The target is a YbjN domain-containing protein from Hyphomonas sp.: MRCFAVIGLVLSASFPAAAEPVSMMSAKQALADAGADGVALAYNDGSPVISGTMDETPFEALLSGCGGTDLTCTRVQLQACFALPGQSRIEALEFVNDWNGGNRLTIAAAQDDWLGQSACLKYVDDLEGMSRFGKDEIFLWRIELEDFRQAVADMAPQAVTADRLDSGGP

The starting binder is a nanobody, numbered sequentially along its chain: EVQLVESGGGLVQPGGSLRLSCAASGYTSIINLTGWYRQAPGKGREFVAAIDNFGITKYADSVKGRFTISRDNSKNTVYLQMNSLRAEDTAVYYCAAMRLGILAKDYWGQGTQVTVSS

In silico complex, binder last:
């Protein structure tokens, strides 16, 4: 009488834990931990915004859809804006269109106000479901931000000596 | 949060020079652009020059080759060197700083008078 014990090896796949809930405070800490400087809570007409600098570039983080007893949020938007001194509206629009056409993780938008043109680099992440906001996402933002800063610097005409400058008009 | 104080205005003869200073204090790390505007009596405010936080500059055509904007980050100060001054440069000169983005805000100094006359 031989009993064959079939040992069924059940491989329990450990599913990755869901990303930790994101709040204004945990996002602030994640930004500081990723190397942002001067990270602070600020307000726009009573609405909270996280502000700081990344590699000397000012940026803002807006968390939205925040609620519940733990004040967790469903969306994050990172934004950094650059003045485009000396650029026309058309030049600013072409610049952001070229950026957006380049397989980026971010989107750029041109803005016009009384002081001239600016371009804002935006990252939006939906935190519901599979989305996360942590070190990896902030690192990707930092890379895109430096690339965008360099693209802005490359488009701007550099000052030349005054006696050779073509001003283009009265 | 951000305060701007201009200095260096005064009376100068045509062909002379002045250097304006704009000292910034408070939470200055959030400023994207700093510049100079001027307003002559009975005229609107006119752009003169600007510098961003990476050192990129812009000038009005009327001042190119005569004026130079610069900054000293260690002192949070922006300078406007004005050479070859003319009567039409007579105005109140305002320092302005801009924060861009969601928290966009403009900051203005009180102005400094520049008078170019014999």

The site spans several target strands and their neighboring loops. The nanobody's CDR3 lies across target V49, E60, L62 and C81 to A83, and reaches the loop bearing W114 and L115. CDR1 hydrogen-bonds to the target backbone at G38 and C81, while CDR2 meets target P85 and the helical R149.

All structures and binding outcomes here are computed rather than measured. Each mutant is built from, and compared with, the best design so far, called the template.

## Positions 31 and 102

Substituting I to M at position 31 and I to K at position 102 is expected to weaken binding. I102 rests against target E60 and L62, with a backbone hydrogen bond to E60. The mutant docks differently, bonding to target Q79 instead and placing the lysine near target R75, where like charges may repel. M31 finds no lasting partner.

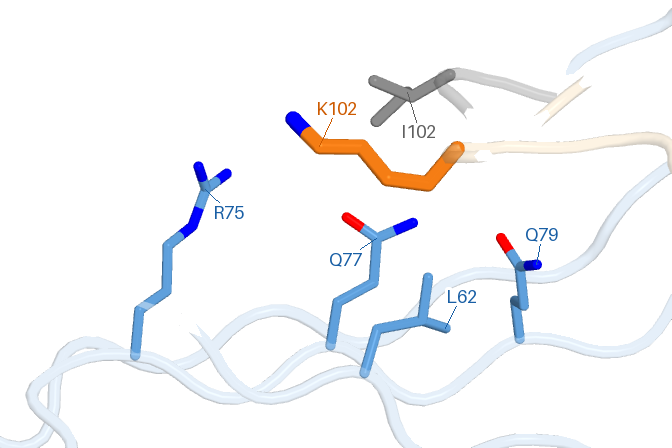
I to K at position 102 near target L62, R75, Q77 and Q79, with the old binder laid onto the new pose (old side chain gray, new orange, target residues blue). The close-ups each come from a single predicted structure, whose polar contacts are dashed; a bond that most other predictions lack is treated as absent in the text.

## Positions 27, 53 and 103

After Y to K at position 27, N to D at 53 and L to F at 103, the binder is predicted to hold the target more loosely than the template does. F103 spreads beyond target V49 onto A42, Y43 and N44, but K27 loses the tyrosine's hydrogen bond to target G38. Position 53 remains peripheral. The wider packing apparently fails to compensate.

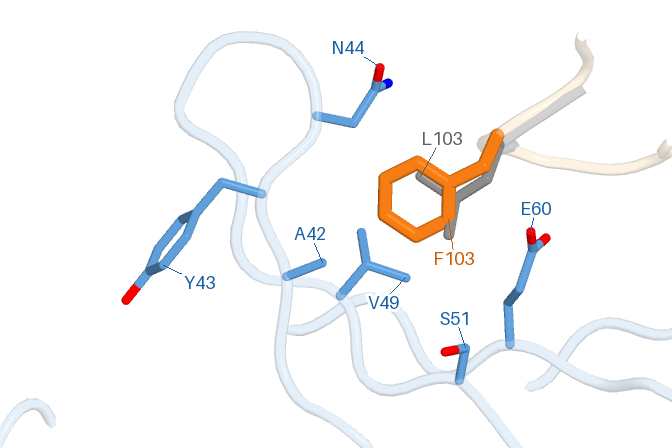
L to F at position 103, beside target A42, Y43, N44 and V49.

## Positions 57 and 102

With T to W at position 57 and I to H at 102, predicted affinity decreases. W57 reaches target Q158 and A159, where threonine had no stable contact, and H102 adds hydrogen bonds to target N44 and E60. These gains do not explain the decline.

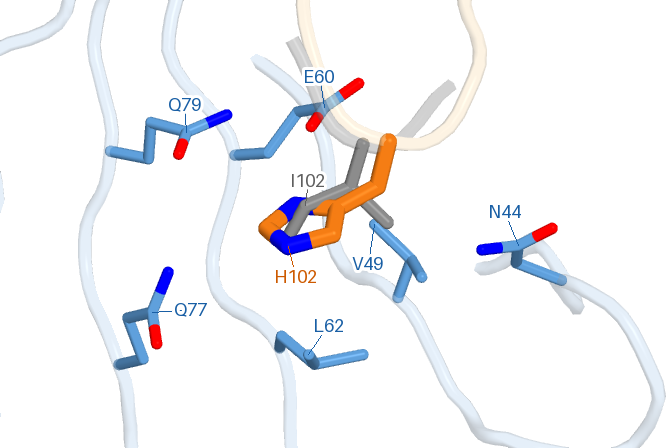
I to H at position 102, among target N44, E60, L62 and Q79.

## Positions 53, 102 and 103

The computed effect of N to M at position 53, I to H at 102 and L to Y at 103 is strongly negative. No reliable complex emerges. Polar rings may fit poorly where the template lays aliphatic side chains on target V49 and L62.

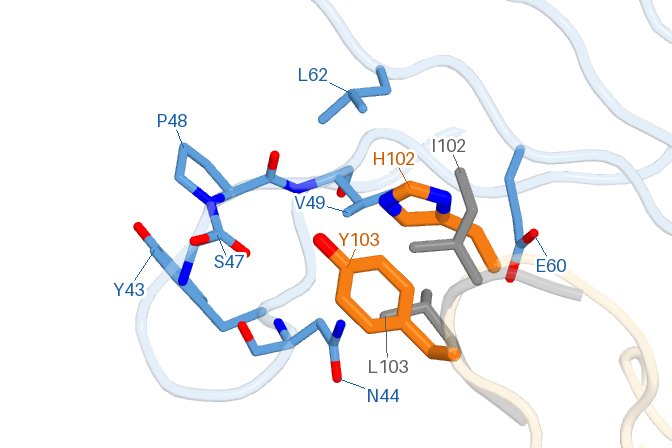
L to Y at position 103 and I to H at 102, laid onto the template's pose near target V49, E60 and L62.

## Positions 54 and 102

Substitute F to Y at position 54 and I to V at 102, and the nanobody becomes a weaker binder in the prediction. Y54 hydrogen-bonds to target T57, which phenylalanine only touched, and V102 keeps the backbone bond to target E60. The binder shifts, however, and its W108 leaves target W114, a possible cost.

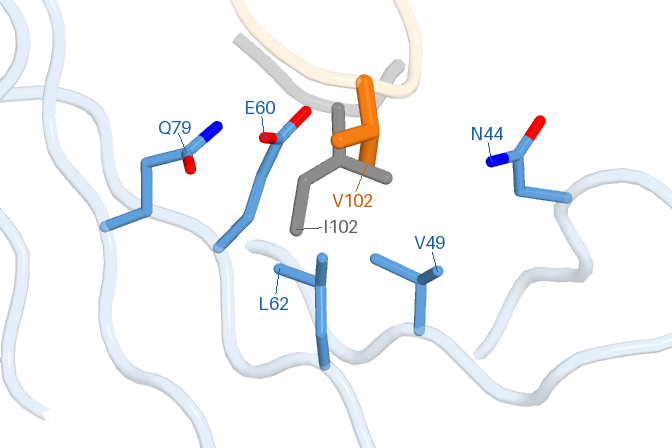
I to V at position 102, near target V49, E60 and L62.

## Positions 27, 100 and 103

Changing Y to L at position 27, L to Y at 100 and L to I at 103 is expected to weaken binding greatly. The mutant cannot be placed with confidence. Leucine cannot supply Y27's side-chain hydrogen bond, and tyrosine may suit target C81, F82 and A83 less well than L100 does.

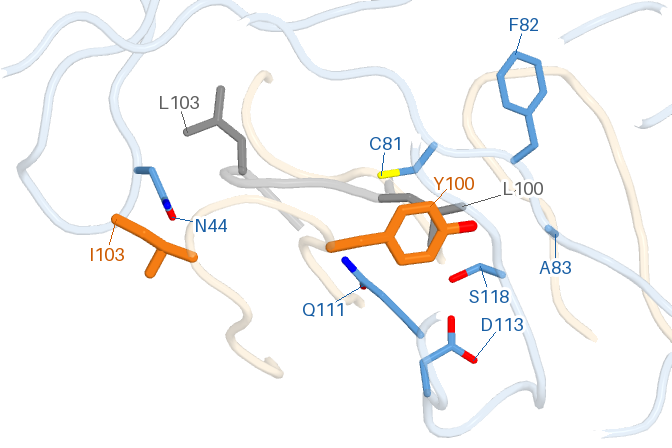
L to Y at position 100 and L to I at 103, with target N44, C81, F82 and A83.

## Positions 54, 58 and 59

After F to L at position 54, K to N at 58 and Y to L at 59, the modelled binder grips far more tightly than the template. F54 lay against target T57 and R149. L54 keeps R149 and reaches target F82 and V152, suggesting a better fit to this nonpolar patch between strand and helix. N58 retains target P85 and adds G86, while position 59 stays off the interface. The credit cannot be divided, and all three substitutions enter the template.

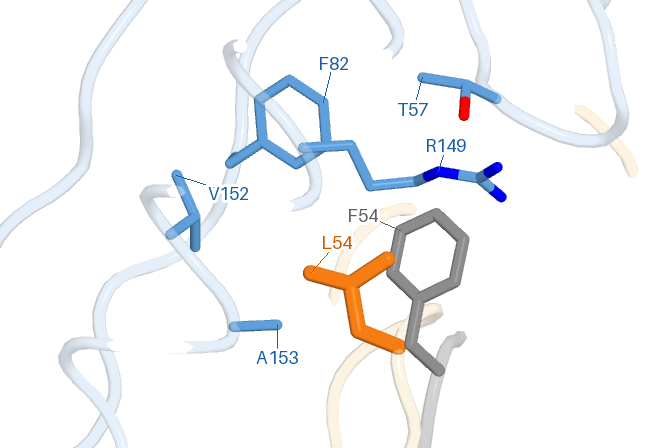
F to L at position 54, beside target T57, F82, R149 and V152.

## Positions 30, 33 and 54

With I to G at position 30, L to T at 33 and L back to F at 54, computed affinity falls. Phenylalanine gives up target F82 and V152 for E56, consistent with leucine fitting better. T33 loses target L115, and binder Y27 loses its hydrogen bonds. Position 30 only grazes the target either way.

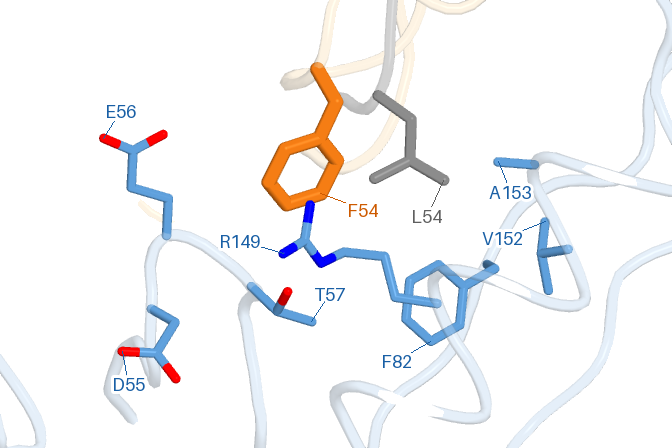
L to F at position 54, near target E56, F82, R149 and V152.

## Positions 29, 99 and 100

The predicted effect of S to H at position 29, R to E at 99 and L to Q at 100 is severely negative, leaving no dependable pose. In the template, R99 hydrogen-bonds to target S51 and L100 covers target C81 to A83. Reversing the charge or burying an amide there could each be costly.

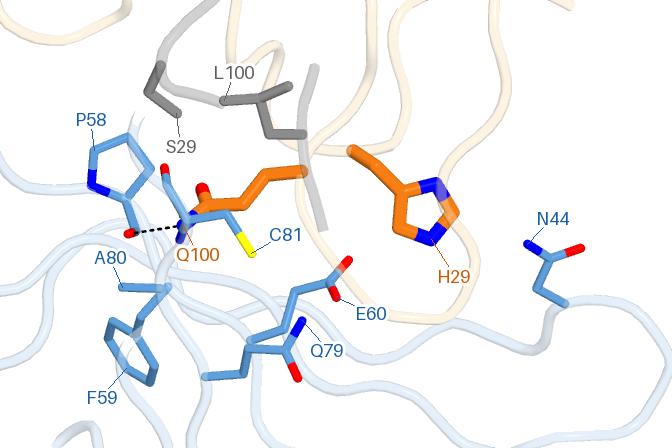
L to Q at position 100 and S to H at 29, with target P58, E60, Q79 and C81.

## Positions 32 and 103

Substitute N to Y at position 32 and L to V at 103, and a much weaker binder is predicted. Its placement is uncertain. Tyrosine probably cannot reproduce N32's hydrogen bond to the target's C81 backbone, and valine has less reach toward target V49.

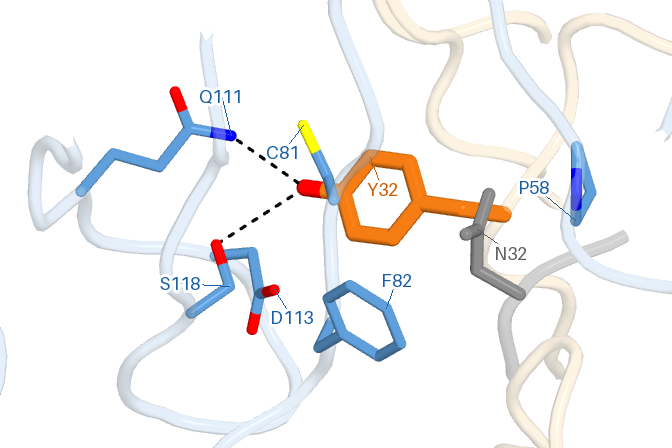
N to Y at position 32, near target C81, F82 and D113.

## Positions 30, 32 and 98

Changing I to G at position 30, N to Y at 32 and M to Q at 98 is expected to weaken binding sharply. Y32 abandons the bond to target C81 and leans on D113. Q98 gains a bond to the target's W114 backbone but loses methionine's contact with L115. The binder shifts and its Y27 loses its hydrogen bonds, suggesting that the replaced residues help hold it in register.

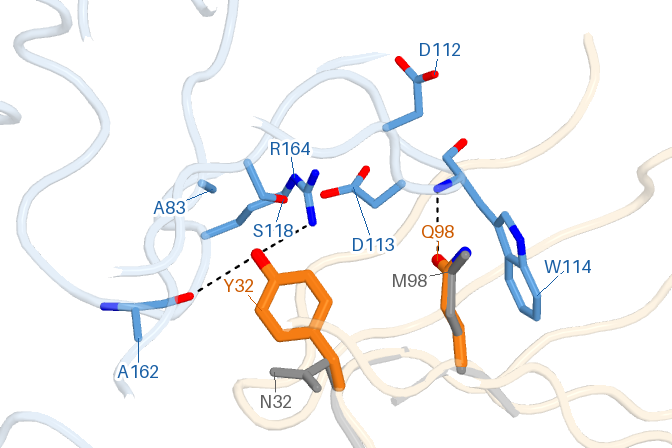
N to Y at position 32 and M to Q at 98 near target D113 and W114, with the old binder laid onto the new pose.

## Positions 32, 56 and 102

After N to F at position 32, I to V at 56 and I to Y at 102, the predicted hold is far looser than the template's. With no trustworthy pose, explanations are tentative: phenylalanine lacks the amide that bonds to target C81, and tyrosine may crowd target E60 and L62.

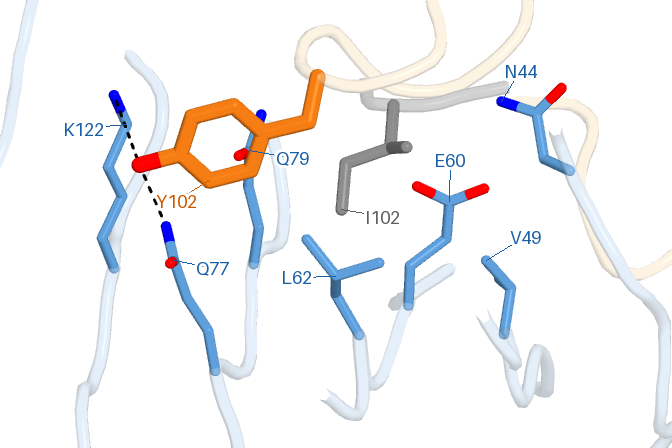
I to Y at position 102, among target N44, E60, L62 and Q79.

## Positions 30 and 52

With I to S at position 30 and D to S at 52, predicted affinity increases, and both substitutions join the template. S30 still skims target P58, and S52 touches target P85 as aspartate did. Binder L33 gains target P85 and binder L103 gains target A42, although hydrogen bonds from Y27 to target G38 and from R99 to target S51 disappear. Removing a charge beside the nonpolar proline may help, but neither substitution is tested alone.

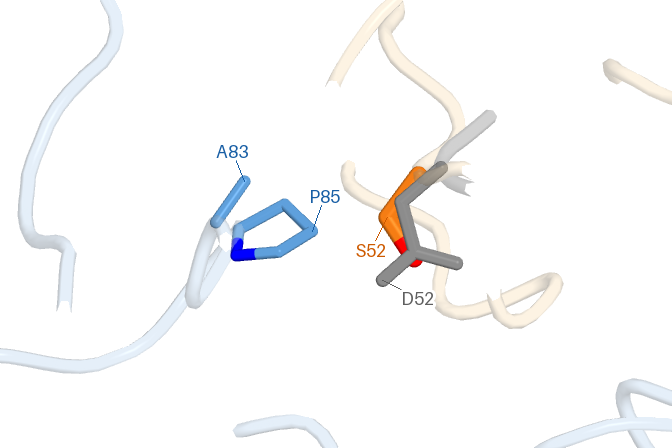
D to S at position 52, beside target A83 and P85.

## Positions 33, 100 and 102

The modelled effect of L to N at position 33, L to W at 100 and I to V at 102 is strongly negative. In a shifted pose, W100 loses target F82 and A83, and V102 keeps only target L62, forfeiting the E60 bond. A new hydrogen bond from N33 to the target's L115 backbone seems a poor exchange for that packing.

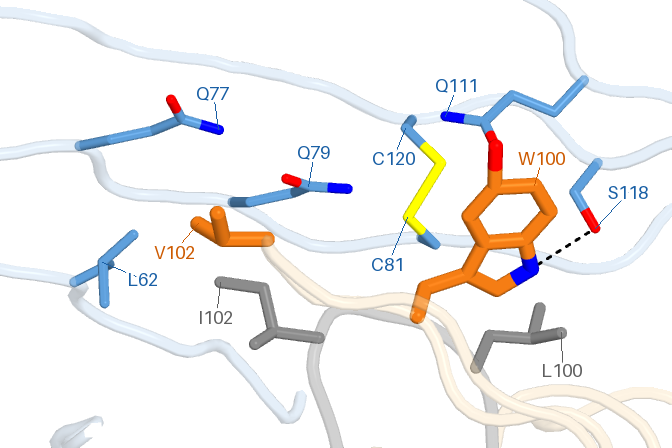
L to W at position 100 and I to V at 102, with target L62, C81 and S118.

## Positions 33 and 103

Substitute L to F at position 33 and L to V at 103, and the expected result is a far weaker binder with no well-defined pose. Phenylalanine may be too bulky among target A83, P85 and L115, while valine may fall short of leucine's contacts with target A42, N44 and V49.

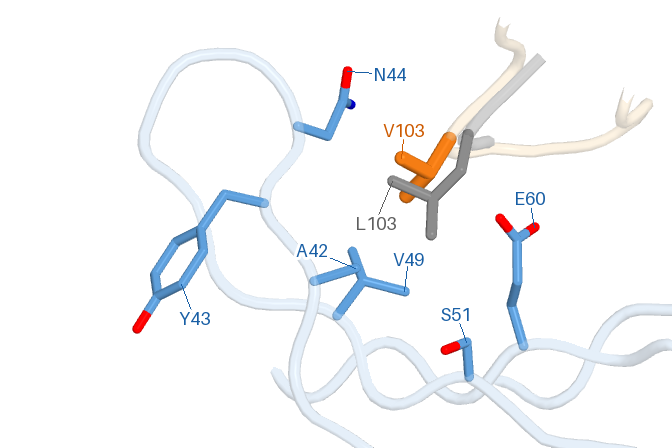
L to V at position 103, near target A42, N44 and V49.

## Positions 56, 99 and 103

Changing I to V at position 56, R to S at 99 and L to M at 103 is predicted to weaken binding greatly. V56 retains target P85, M103 retains target V49 and the E60 bond, and S99 loses only glancing contacts. The pose shifts, but the contacts do not account for so large a loss.

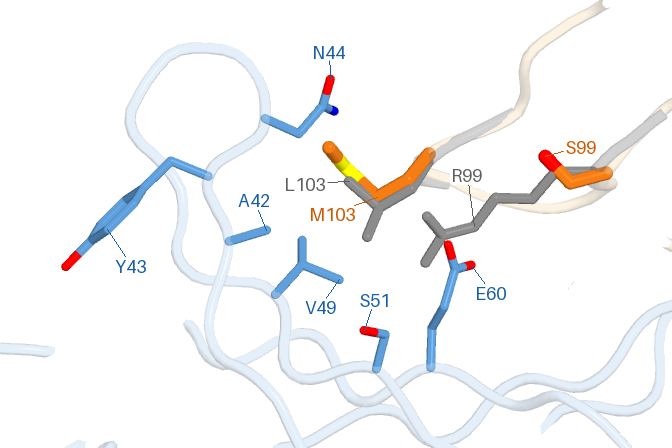
L to M at position 103 and R to S at 99, with target N44, V49, S51 and E60.

## Positions 33 and 96

After L to A at position 33 and A to I at 96, the binder is computed to hold on more tightly than the template. A33 largely withdraws from target A83, P85 and L115, while I96 adds target L115 to alanine's contact with W114. Binder A50 also meets L115, and binder Y37 hydrogen-bonds to the W114 backbone. Moving bulk from one position to the other plausibly seats this target loop better. Both substitutions are kept.

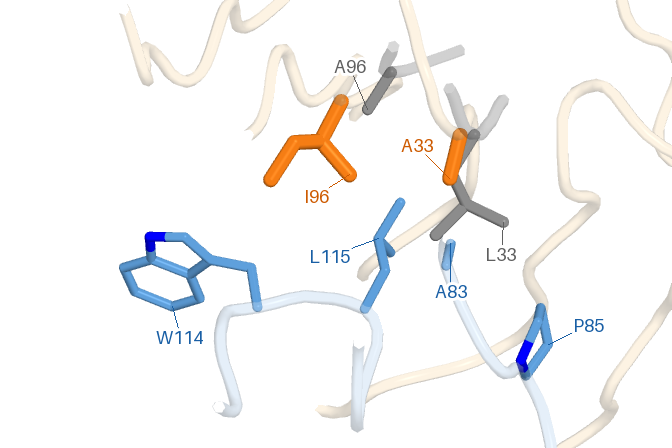
L to A at position 33 and A to I at 96, with target A83, P85, W114 and L115.

## Positions 32 and 96

With N to L at position 32 and I to Y at 96, predicted affinity drops steeply. L32 still touches target C81 but cannot hydrogen-bond through its side chain. Y96 adds a bond to target D113, yet the binder shifts and its L54 leaves target R149 and V152. The missing amide, the larger ring or both may be responsible.

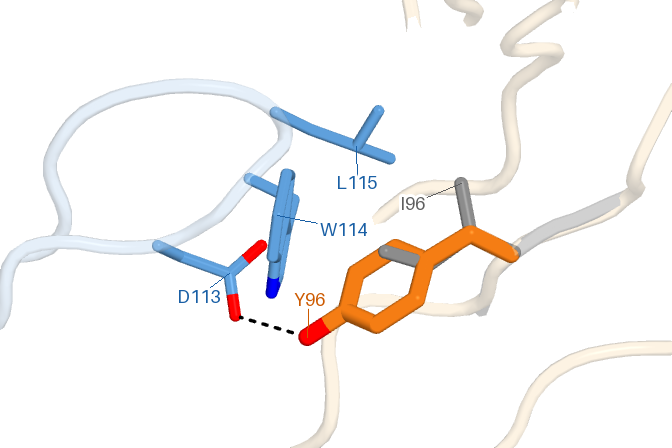
I to Y at position 96 near target D113, W114 and L115, with the old binder laid onto the new pose.

## The resulting interface

The best design is predicted to bind far better than the starting nanobody, through a confidently modelled interface: EVQLVESGGGLVQPGGSLRLSCAASGYTSSINATGWYRQAPGKGREFVAAISNLGITNLADSVKGRFTISRDNSKNTVYLQMNSLRAEDTAVYYCIAMRLGILAKDYWGQGTQVTVSS

It carries the new residues S30, A33, S52, L54, N58, L59 and I96.

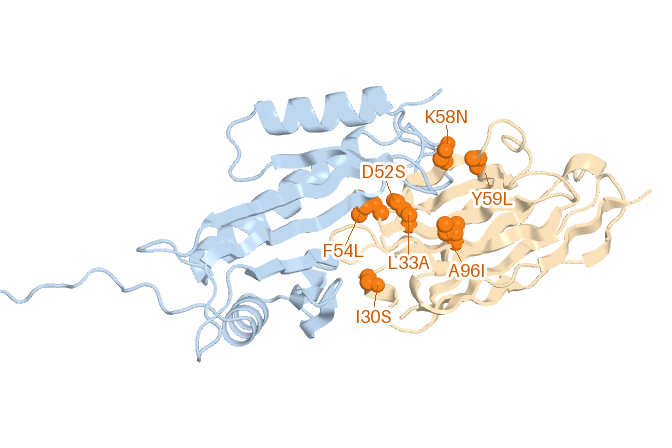
The final complex, with the target pale blue, the binder pale orange and side chains that differ from the start as orange spheres.

Along the target's strands, the predictions favor a small amide and closely fitted aliphatic side chains. Binder N32 bonds to the target's C81 backbone, and L100 covers target C81 and A83. Binder I102 and L103 cover target L62 and V49 while their backbones bond to E60. Every mutant altering one of these four fares worse, though always alongside other substitutions.

Around that core, they favor leucine at binder position 54 against target F82, R149 and V152, and small neutral residues at 52 and 58 beside target P85. The target's W114 and L115 suit a hydrophobic cradle that includes binder Y37, F47, I96, M98 and W108, with alanine at 33 accompanying the larger residue at 96.

The predictions discourage aromatic rings at binder positions 32, 54, 100, 102 and 103, positive charge near target R75, and extra hydrogen bonds gained at the expense of established packing.